# Mutating a minibinder against a PemK-like protein

The target was a PemK-like family protein from Carnobacterium, possibly a single domain of it.

Target sequence: MQNNLSLPNEEIIYRGDIYLGKEGAKFWQRPVVVLQNQTLNNLLNTVVVLPLSNLIPRKILATQFILTPKETGLTTVQLLDLAKIVSIPKADLDQRVGTLSPEILKQINTGLSFLTGIAEESEFERQIEQTFRYLYLKEVPYFEDLDHEFKDVTRQTPKNAIRNLSSYATAFLNSRGGSIYYGIDDDGRVTGFKAQRSELDELKKDMYSILETIEPKISGDNYLIRFHEVYLNEEELFPDMYVLEVVVPNRSRLNEVFFDHGSDVYLKLDGIRKKLKGSEIVDFILRKKMP

Starting minibinder, 79 residues: SRRRRLRYASLRPLAGARIFKVVMIFEDDDGRRYESSFYILLASSSGSPRANRQRALEAVREILGPEEYRIFLRLLRSR

Computed backbone of the complex, before any changes:
């Protein structure tokens, strides 16, 4: 609309802003997140938004997200339902009450790719995991427990460090699966290891060879080997620095007992790997078959 | 149909404990089970992974209310 008279400047709306709706509008005094591309925010008289709700249904669906007051600036937990994306008149926006961080918007973007069919559900969590980074000397979100094992590589080569892979993998196979991390210290801090791309390829081949020493054999594609890039900060890559993760499947629901090098049985306990001896092996087998 | 029992609970960190996946399985009075699962999104500036886990738990408490939350915690510990 063009007007030769000077009009009051409207507040510039930004992607990620949270507005309440005006009286009489569809979202009167309900928060909506501005999702529309910033160029279109400046051009259109409509705006694409995601409504928030403090009314939490008894059944929450996997595509619905929860935001806390710290993220939104609101006072209660909010449900963000990606499926309720909607275009409303820009004039329906009243008071800005908060703003979502770029990090939250990135997570929402990943969810929208799933919602719109650009990405498959199987990729959703993988993509979400990739939106966060292993930061040098910062804590990871895991502890050494039943599901996680940390190995510091700073005082050895990566090739030497992975020599224990089969015993830890056997322990996880005999327990409930989990991940082994090479490049994280005992305090849970990212220390990483230096490697060239050709060394990474060689390590991967070596790791699959080591895993083949476990009996009974399972196909190598049951394991997942990931090289995570290490960053100095959220934006700056630490060149050639990696954390290696080996994901071991959960086989606990099967009637299987796994042996390292044909003879050794390990269990994963909270924070440790335990080698079973003699009668302990027999007892473990009997317990597994008894109920 | 208004009563339910929480039978399974999990709280799994993702993306440096900036996202938590919650999975719950409820059982109706009829004995039928249904799943409620969702993601809690937290900002990276919100603190350590331990602090973020506590914030995720507080969100679950607000969603469930104090009685069901106590059961949620019990189920998390028994895993």
């Amino acid at each position: 609309m063009q007007n030769n008279l000077s009009l009051p400047n409207e507040e510039i709306i930004y992607r990620g802003d949270i507005y309440l709706g005006k009286e009489g509008a569809k979202f009167w005094q309900r928060p909506v997140v501005v999702l529309q591309n910033q160029t279109l925010n400046n051009l259109l008289n409509t705006v694409v938004v995601l409504p928030l709700s403090n009314l939490i249904p008894r059944k929450i669906l996997a595509t619905q997200f929860i935001l806390t007051p710290k993220e939104t600036g609101l006072t209660t937990v909010q449900l963000l339902d990606l499926a309720k994306i909607v275009s409303i008149p820009k004039a329906d926006l009243d008071q800005r009450v908060g703003t979502l961080s770029p990090e939250i918007l990135k997570q929402i973007n990943t969810g929208l790719s799933f919602l719109t069919g650009i990405a498959e559900e199987s990729e959703f969590e993988r993509q979400i995991e990739q939106t966060f980074r292993y930061l040098y000397l910062k804590e990871v979100p895991y502890f050494e427990d039943l599901d996680h094992e940390f190995k510091d590589v700073t005082r050895q080569t990566p090739k030497n460090a992975i020599r224990n892979l089969s015993s830890y993998a056997t322990a996880f196979l005999n327990s409930r699966g989990g991940s082994i991390y090479y490049g994280i210290d005992d305090d849970g801090r990212v220390t990483g290891f230096k490697a060239q791309r050709s060394e990474l390829d060689e390590l991967k081949k070596d790791m699959y060879s080591i895993l083949e020493t476990i009996e009974p054999k399972i196909s190598g594609d049951n394991y997942l080997i990931r090289f995570h890039e290490v960053y100095l900060n959220e934006e700056e890559l630490f060149p050639d620095m990696y954390v290696l993760e080996v994901v071991v499947p959960n086989r606990s629901r099967l009637n299987e007992v796994f042996f390292d090098h044909g003879s050794d049985v390990y269990l994963k306990l909270d924070g440790i790997r335990k080698k079973l001896k003699g009668s302990e092996i027999v007892d473990f087998i009997l317990r597994k078959k008894m109920p | 149909s208004r009563r339910r029992r929480l039978r399974y609970a999990s709280l799994r960190p993702l993306a440096g404990a900036r996202i938590f996946k919650v999975v719950m399985i409820f059982e109706d009075d009829d004995g039928r089970r249904y799943e409620s699962s969702f993601y809690i999104l937290l900002a990276s500036s919100s603190g350590s992974p331990r602090a973020n886990r506590q914030r995720a738990l507080e969100a679950v408490r607000e969603i469930l209310g104090p009685e069901e939350y106590r059961i949620f915690l019990r189920l998390l510990r028994s895993r």

The site centred on the target's F65–L67 strand, flanked by loop residues R58–I60 and helical residues including E71, Q107 and I128. The binder's third strand paired with it. All structures and binding outcomes here were computed, not measured.

## Round 1: S36N and A43G

The model predicted greatly improved binding for S36N with A43G, and this variant became the current lead. On strand 3, S36 had hydrogen-bonded to the backbone of target I60. N36 also reached the backbone of target R58 and packed against K59 and I60. Loop residue G43 kept alanine's backbone bond to target E71. Asparagine's longer reach plausibly helped, though neither mutation was tested alone.

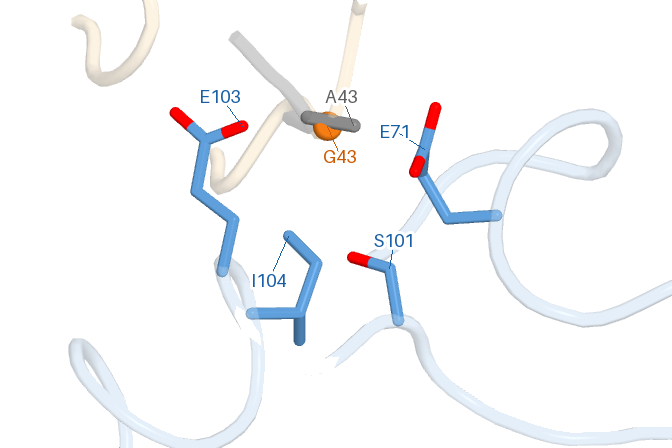
A43G beside target E71, S101, E103 and I104, with the old side chain gray, the new one orange and target residues blue. In every panel, a dashed line is a polar contact in that particular model; a bond that most other predictions lack is treated as absent in the text.

## Round 2: Y8D and L41T

After Y8D and L41T, predicted affinity was far lower. Y8, on strand 1, had only grazed target R176, whereas L41, on strand 3, had nestled against target F65, L67, I104 and Q107. The variant could not be placed reliably, but short, polar threonine probably filled that largely hydrophobic patch poorly.

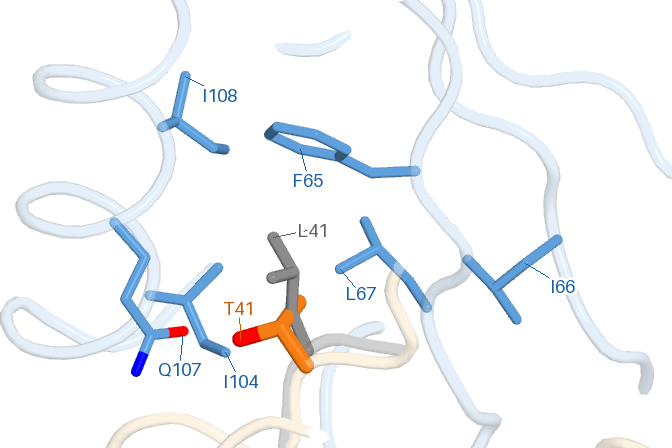
L41T, overlaid on the earlier pose, with target F65, L67, I104 and Q107.

## Round 3: R2D and L41S

The R2D/L41S variant seemed, in the model, to bind much less strongly than the current lead. S41 kept the backbone pairing with target I66 and hydrogen-bonded to Q107, but lost leucine's packing. Binder loop residue 2 lost its bond to target R58, and G43 its bond to target E71. One new polar contact apparently could not cover these losses.

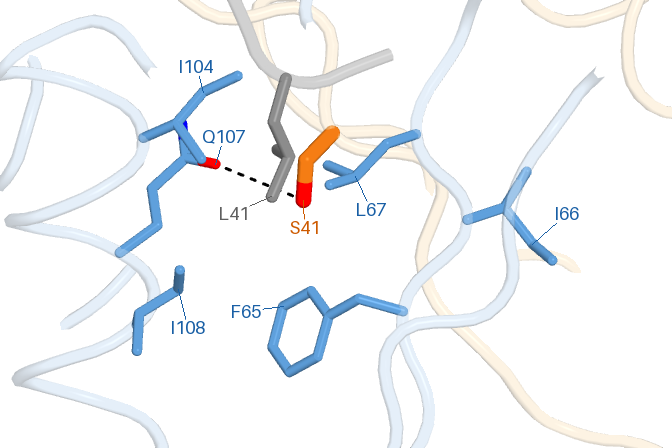
L41S among target F65, I66, L67, I104 and Q107.

## Round 4: E35I and A59L

Once E35I and A59L were introduced, the predicted interaction weakened sharply. E35, on strand 3, had brushed target K59, and A59, on helix 1, had lain just within reach of target I66, T68 and V77. No dependable pose emerged. Leucine may have crowded a space suited to alanine, but such faint contacts left the cause open.

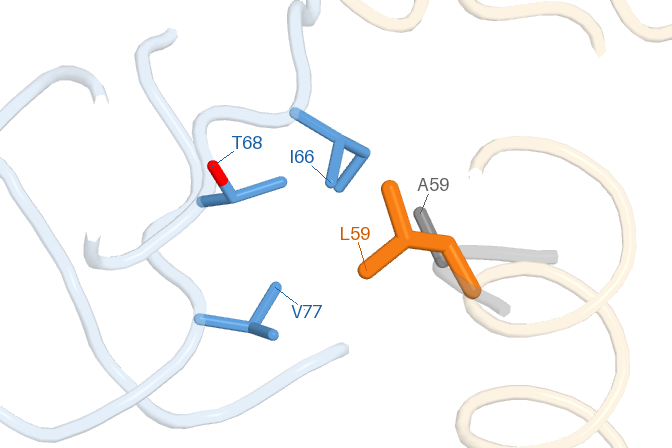
A59L near target I66, T68 and V77.

## Round 5: K21A and E35D

In the K21A/E35D variant, predicted recognition of the target was far poorer. K21, on strand 2, had formed a salt bridge with target E125, which alanine cannot do. E35D shortened a side chain with little target contact. The lost charge pair was a plausible cause, although the model gave no trustworthy pose to check.

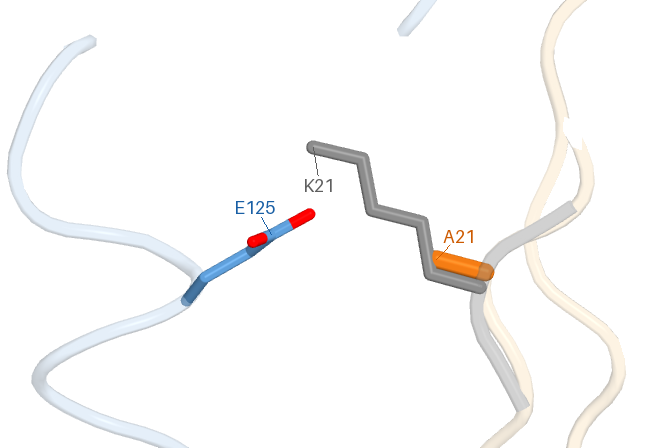
K21A beside target E125.

## Round 6: L41K and R50L

The model predicted severely impaired binding for L41K with R50L. R50, on helix 1, had rested against target F143, and L41 against the patch around target F65 and L67. The new pose was uncertain, but burying lysine's charge there would probably be costly. All three replacements of L41 accompanied large predicted losses, each alongside another mutation.

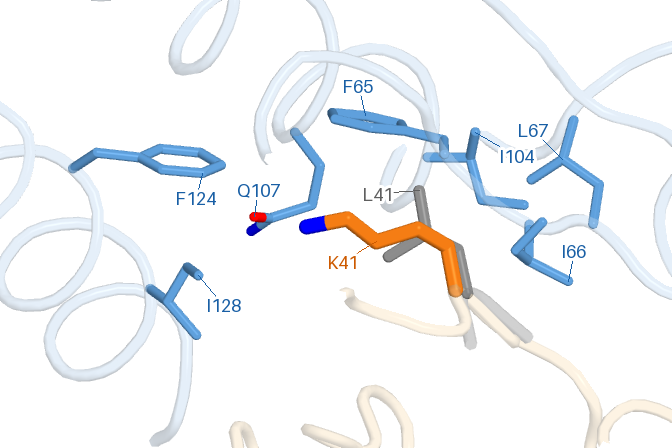
L41K with target F65, L67, I104, Q107 and F124.

## Round 7: Y8K, Y39N and E62Q

After Y8K, Y39N and E62Q, predicted affinity was lower. On strand 3, N39 still paired with target I66 and touched F65, but lacked tyrosine's contact with F124. On helix 1, Q62 kept target V77 but lost T76. K8 made no lasting contact, and binder R18 lost its salt bridge to target E103. Reduced packing may have contributed.

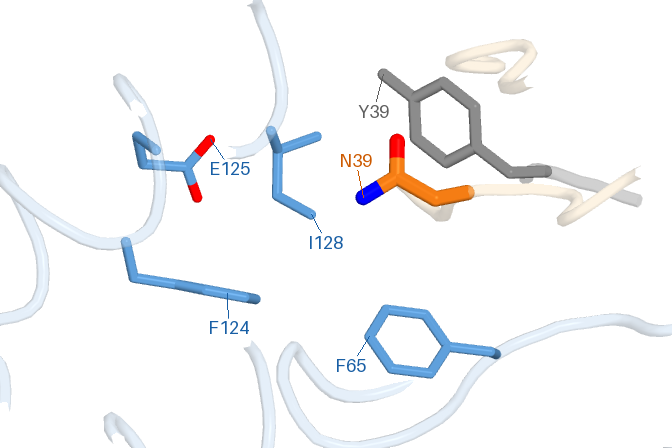
Y39N near target F65, F124, E125 and I128.

## Round 8: Y34I and G43Y

The Y34I/G43Y variant seemed, in the model, to bind about as strongly as the current lead, and was not kept. On strand 3, I34 gave up tyrosine's contacts with target R58 and K59. Y43 retained the backbone bond to target E71, suggesting that this position tolerated bulk. New contacts elsewhere, with target F132, P141 and D147, may have offset the losses.

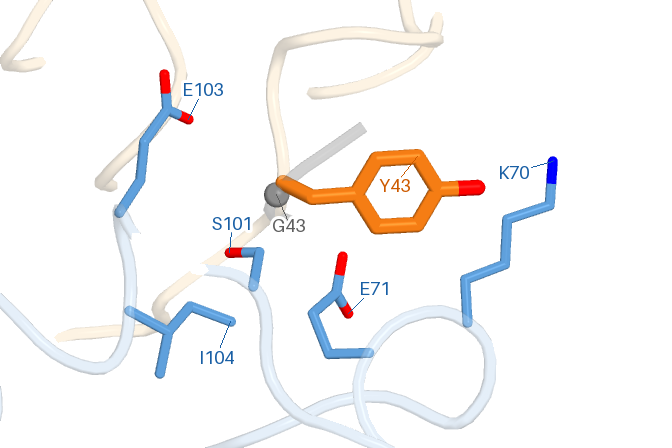
G43Y beside target K70, E71 and E103.

## Round 9: R4L and I19L

Once R4L and I19L were introduced, the predicted interaction weakened greatly. On strand 1, L4 still packed on target R58 but lacked arginine's hydrogen bond to its backbone. On strand 2, L19 kept target I128 but lost Q107. Either loss could have mattered, despite a new salt bridge from binder E68 to target R58.

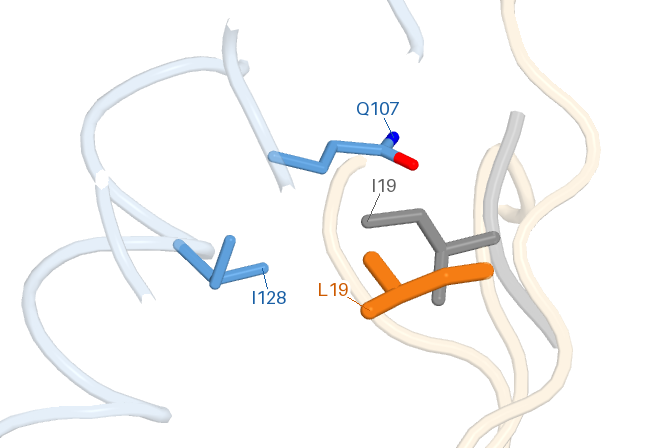
I19L beside target Q107 and I128.

## Round 10: A15Y and S44Q

In the A15Y/S44Q variant, predicted recognition was probably poorer. Both loop positions had only skimmed the target. Y15 now hydrogen-bonded to target E103 and E129 and packed against I128, T131 and F132, while Q44 leaned on target E103. Binder R18 lost its packing there, perhaps crowded out. The added contacts brought no evident benefit.

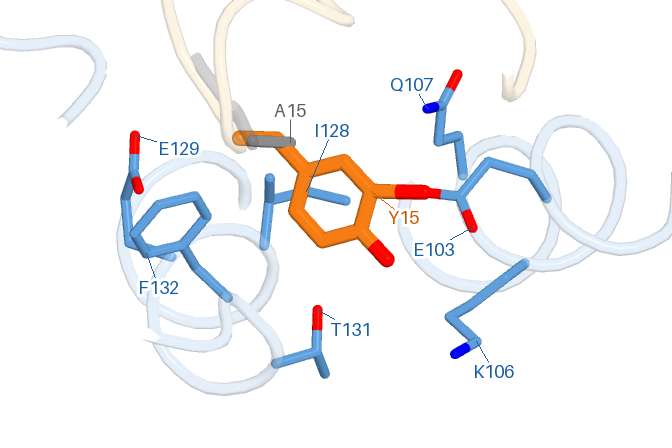
A15Y with target E103, I128, E129, T131 and F132.

## Round 11: S44A and R53Q

The model predicted improved binding for S44A with R53Q, making this the current lead. A44 formed a backbone hydrogen bond to target E103, which serine had barely reached in the previous lead, and binder E35 gained one to target K59. Position 53, on helix 1, had no consistent contact before or after. The binder may simply have settled more snugly.

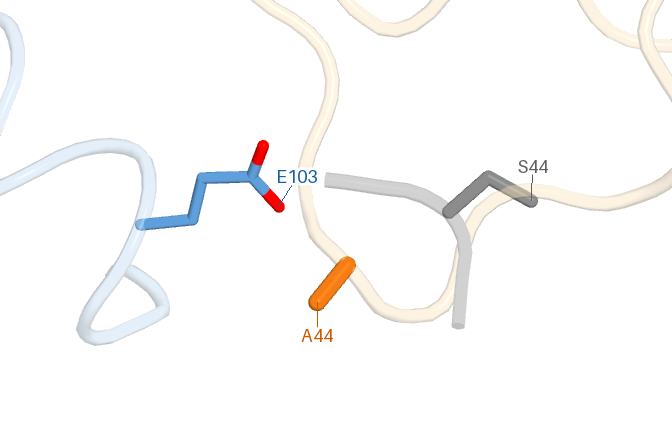
S44A beside target E103, with the old binder overlaid on the new pose.

## Round 12: A15E, G16Q and G47N

After the loop mutations A15E, G16Q and G47N, predicted affinity was lower. Position 15 still grazed target Q130. Neither glycine had held a contact, but Q16 brushed target H228, and N47 packed on target L224 and bonded to the I225 backbone. The pose shifted, and binder R18 lost its packing on target E103. Replacing flexible glycines may have altered the loops.

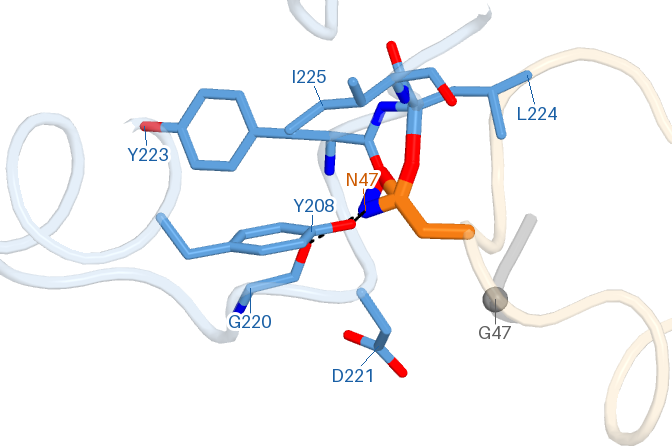
G47N near target Y223, L224 and I225, with the old binder overlaid on the new pose.

## Round 13: N36H, R50E and R77E

The N36H/R50E/R77E variant seemed, in the model, to bind less strongly than the current lead. H36 preserved both bonds to the target's R58 and I60 backbone and added packing. Helical positions 50 and 77 had no stable contacts either way, so the mutated residues' contacts did not explain the decline. Elsewhere, contacts with target T68 and E103 disappeared, while one with Q64 appeared.

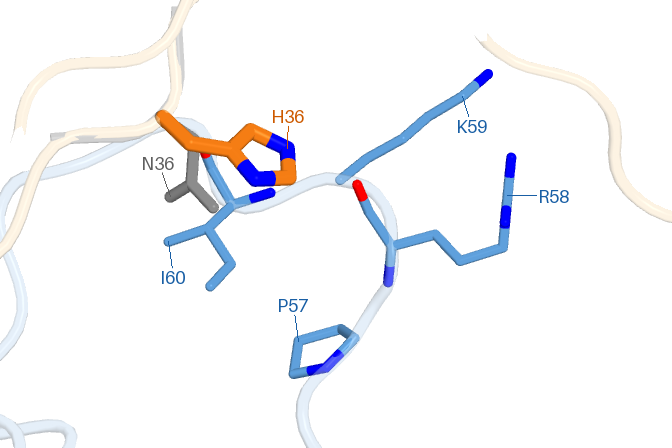
N36H beside target P57–I60, with the old binder overlaid on the new pose.

## Round 14: I19K, D28E and L42M

Once I19K, D28E and L42M were introduced, the predicted interaction strengthened, giving a new current lead. I19 had packed on target Q107. K19 packed on both Q107 and I128 and hydrogen-bonded to each, as lysine's long stem and polar tip allow. On strand 2, E28 reached a salt bridge with target R58 that the shorter aspartate had not made. On strand 3, M42 packed on target E71 where leucine had touched T68. Any of the three could have contributed.

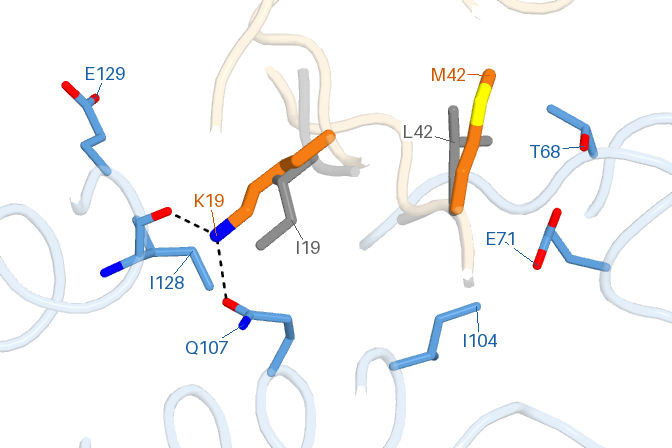
I19K and L42M with target T68, E71, Q107 and I128.

## Round 15: G16Q, M24N and R55D

In the G16Q/M24N/R55D variant, predicted recognition was far poorer, and no reliable pose emerged. R55, on helix 1, had hydrogen-bonded to target T68, packed on K70 and formed a salt bridge with E71. Aspartate would probably repel that glutamate. G16 had scarcely touched the target and M24, on strand 2, had no regular contact, though either mutation could have disturbed the fold.

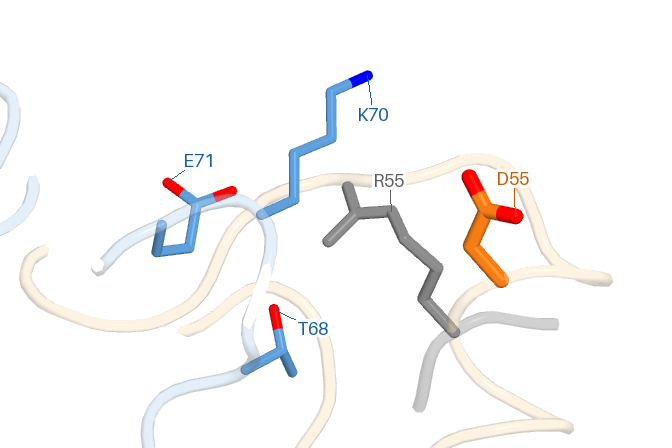
R55D, overlaid on the earlier pose, with target T68, K70 and E71.

## Round 16: R18V and E35R

The model predicted essentially unaltered binding for R18V with E35R, so the current lead stayed. V18, on strand 2, dropped an already marginal contact with target E103. R35 kept the bond to target K59, which ran through the binder's backbone and so plausibly tolerated the charge reversal.

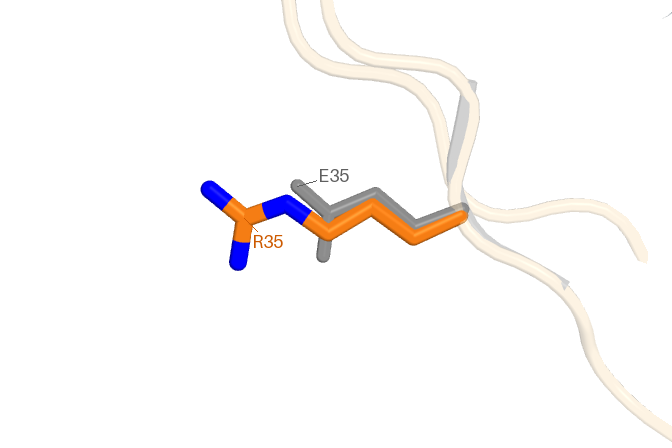
E35R, with the old binder overlaid on the new pose and no target residue close enough to draw.

## What the predictions favored

The best design came from round 14 and carried I19K, D28E, S36N, L42M, A43G, S44A and R53Q. It had a confidently modelled interface and was predicted to bind far better than the start.

Final sequence: SRRRRLRYASLRPLAGARKFKVVMIFEEDDGRRYENSFYILMGASSGSPRANQQRALEAVREILGPEEYRIFLRLLRSR

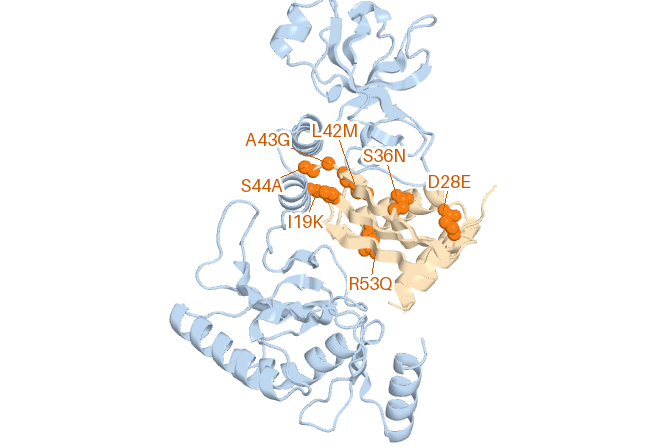
The final complex, with the target pale blue, the binder pale orange and side chains that differ from the start as orange spheres.

Because mutations always came in groups, each preference is an inference. The predictions favored a strand paired with target I66 and lined with large hydrophobic side chains: F38 and I40 against I66, Y39 against F65, and especially L41 against F65, L67 and I104.

Around that core, they favored polar side chains with enough reach. Binder N36 bonded to the target's R58–I60 backbone, E28 paired with target R58, and K19 engaged target Q107 and I128. Positive K21 faced the target's acidic E125/E129 region, and R55 met target E71. Positions 35 and 43, which bonded through their backbones, each accepted a very different side chain.

The predictions argued against polar or charged residues at binder position 41, removing the positive charge at 21 or 55, and, more tentatively, shrinking Y39, enlarging A59 or adding bulk to the loops merely to gain contacts.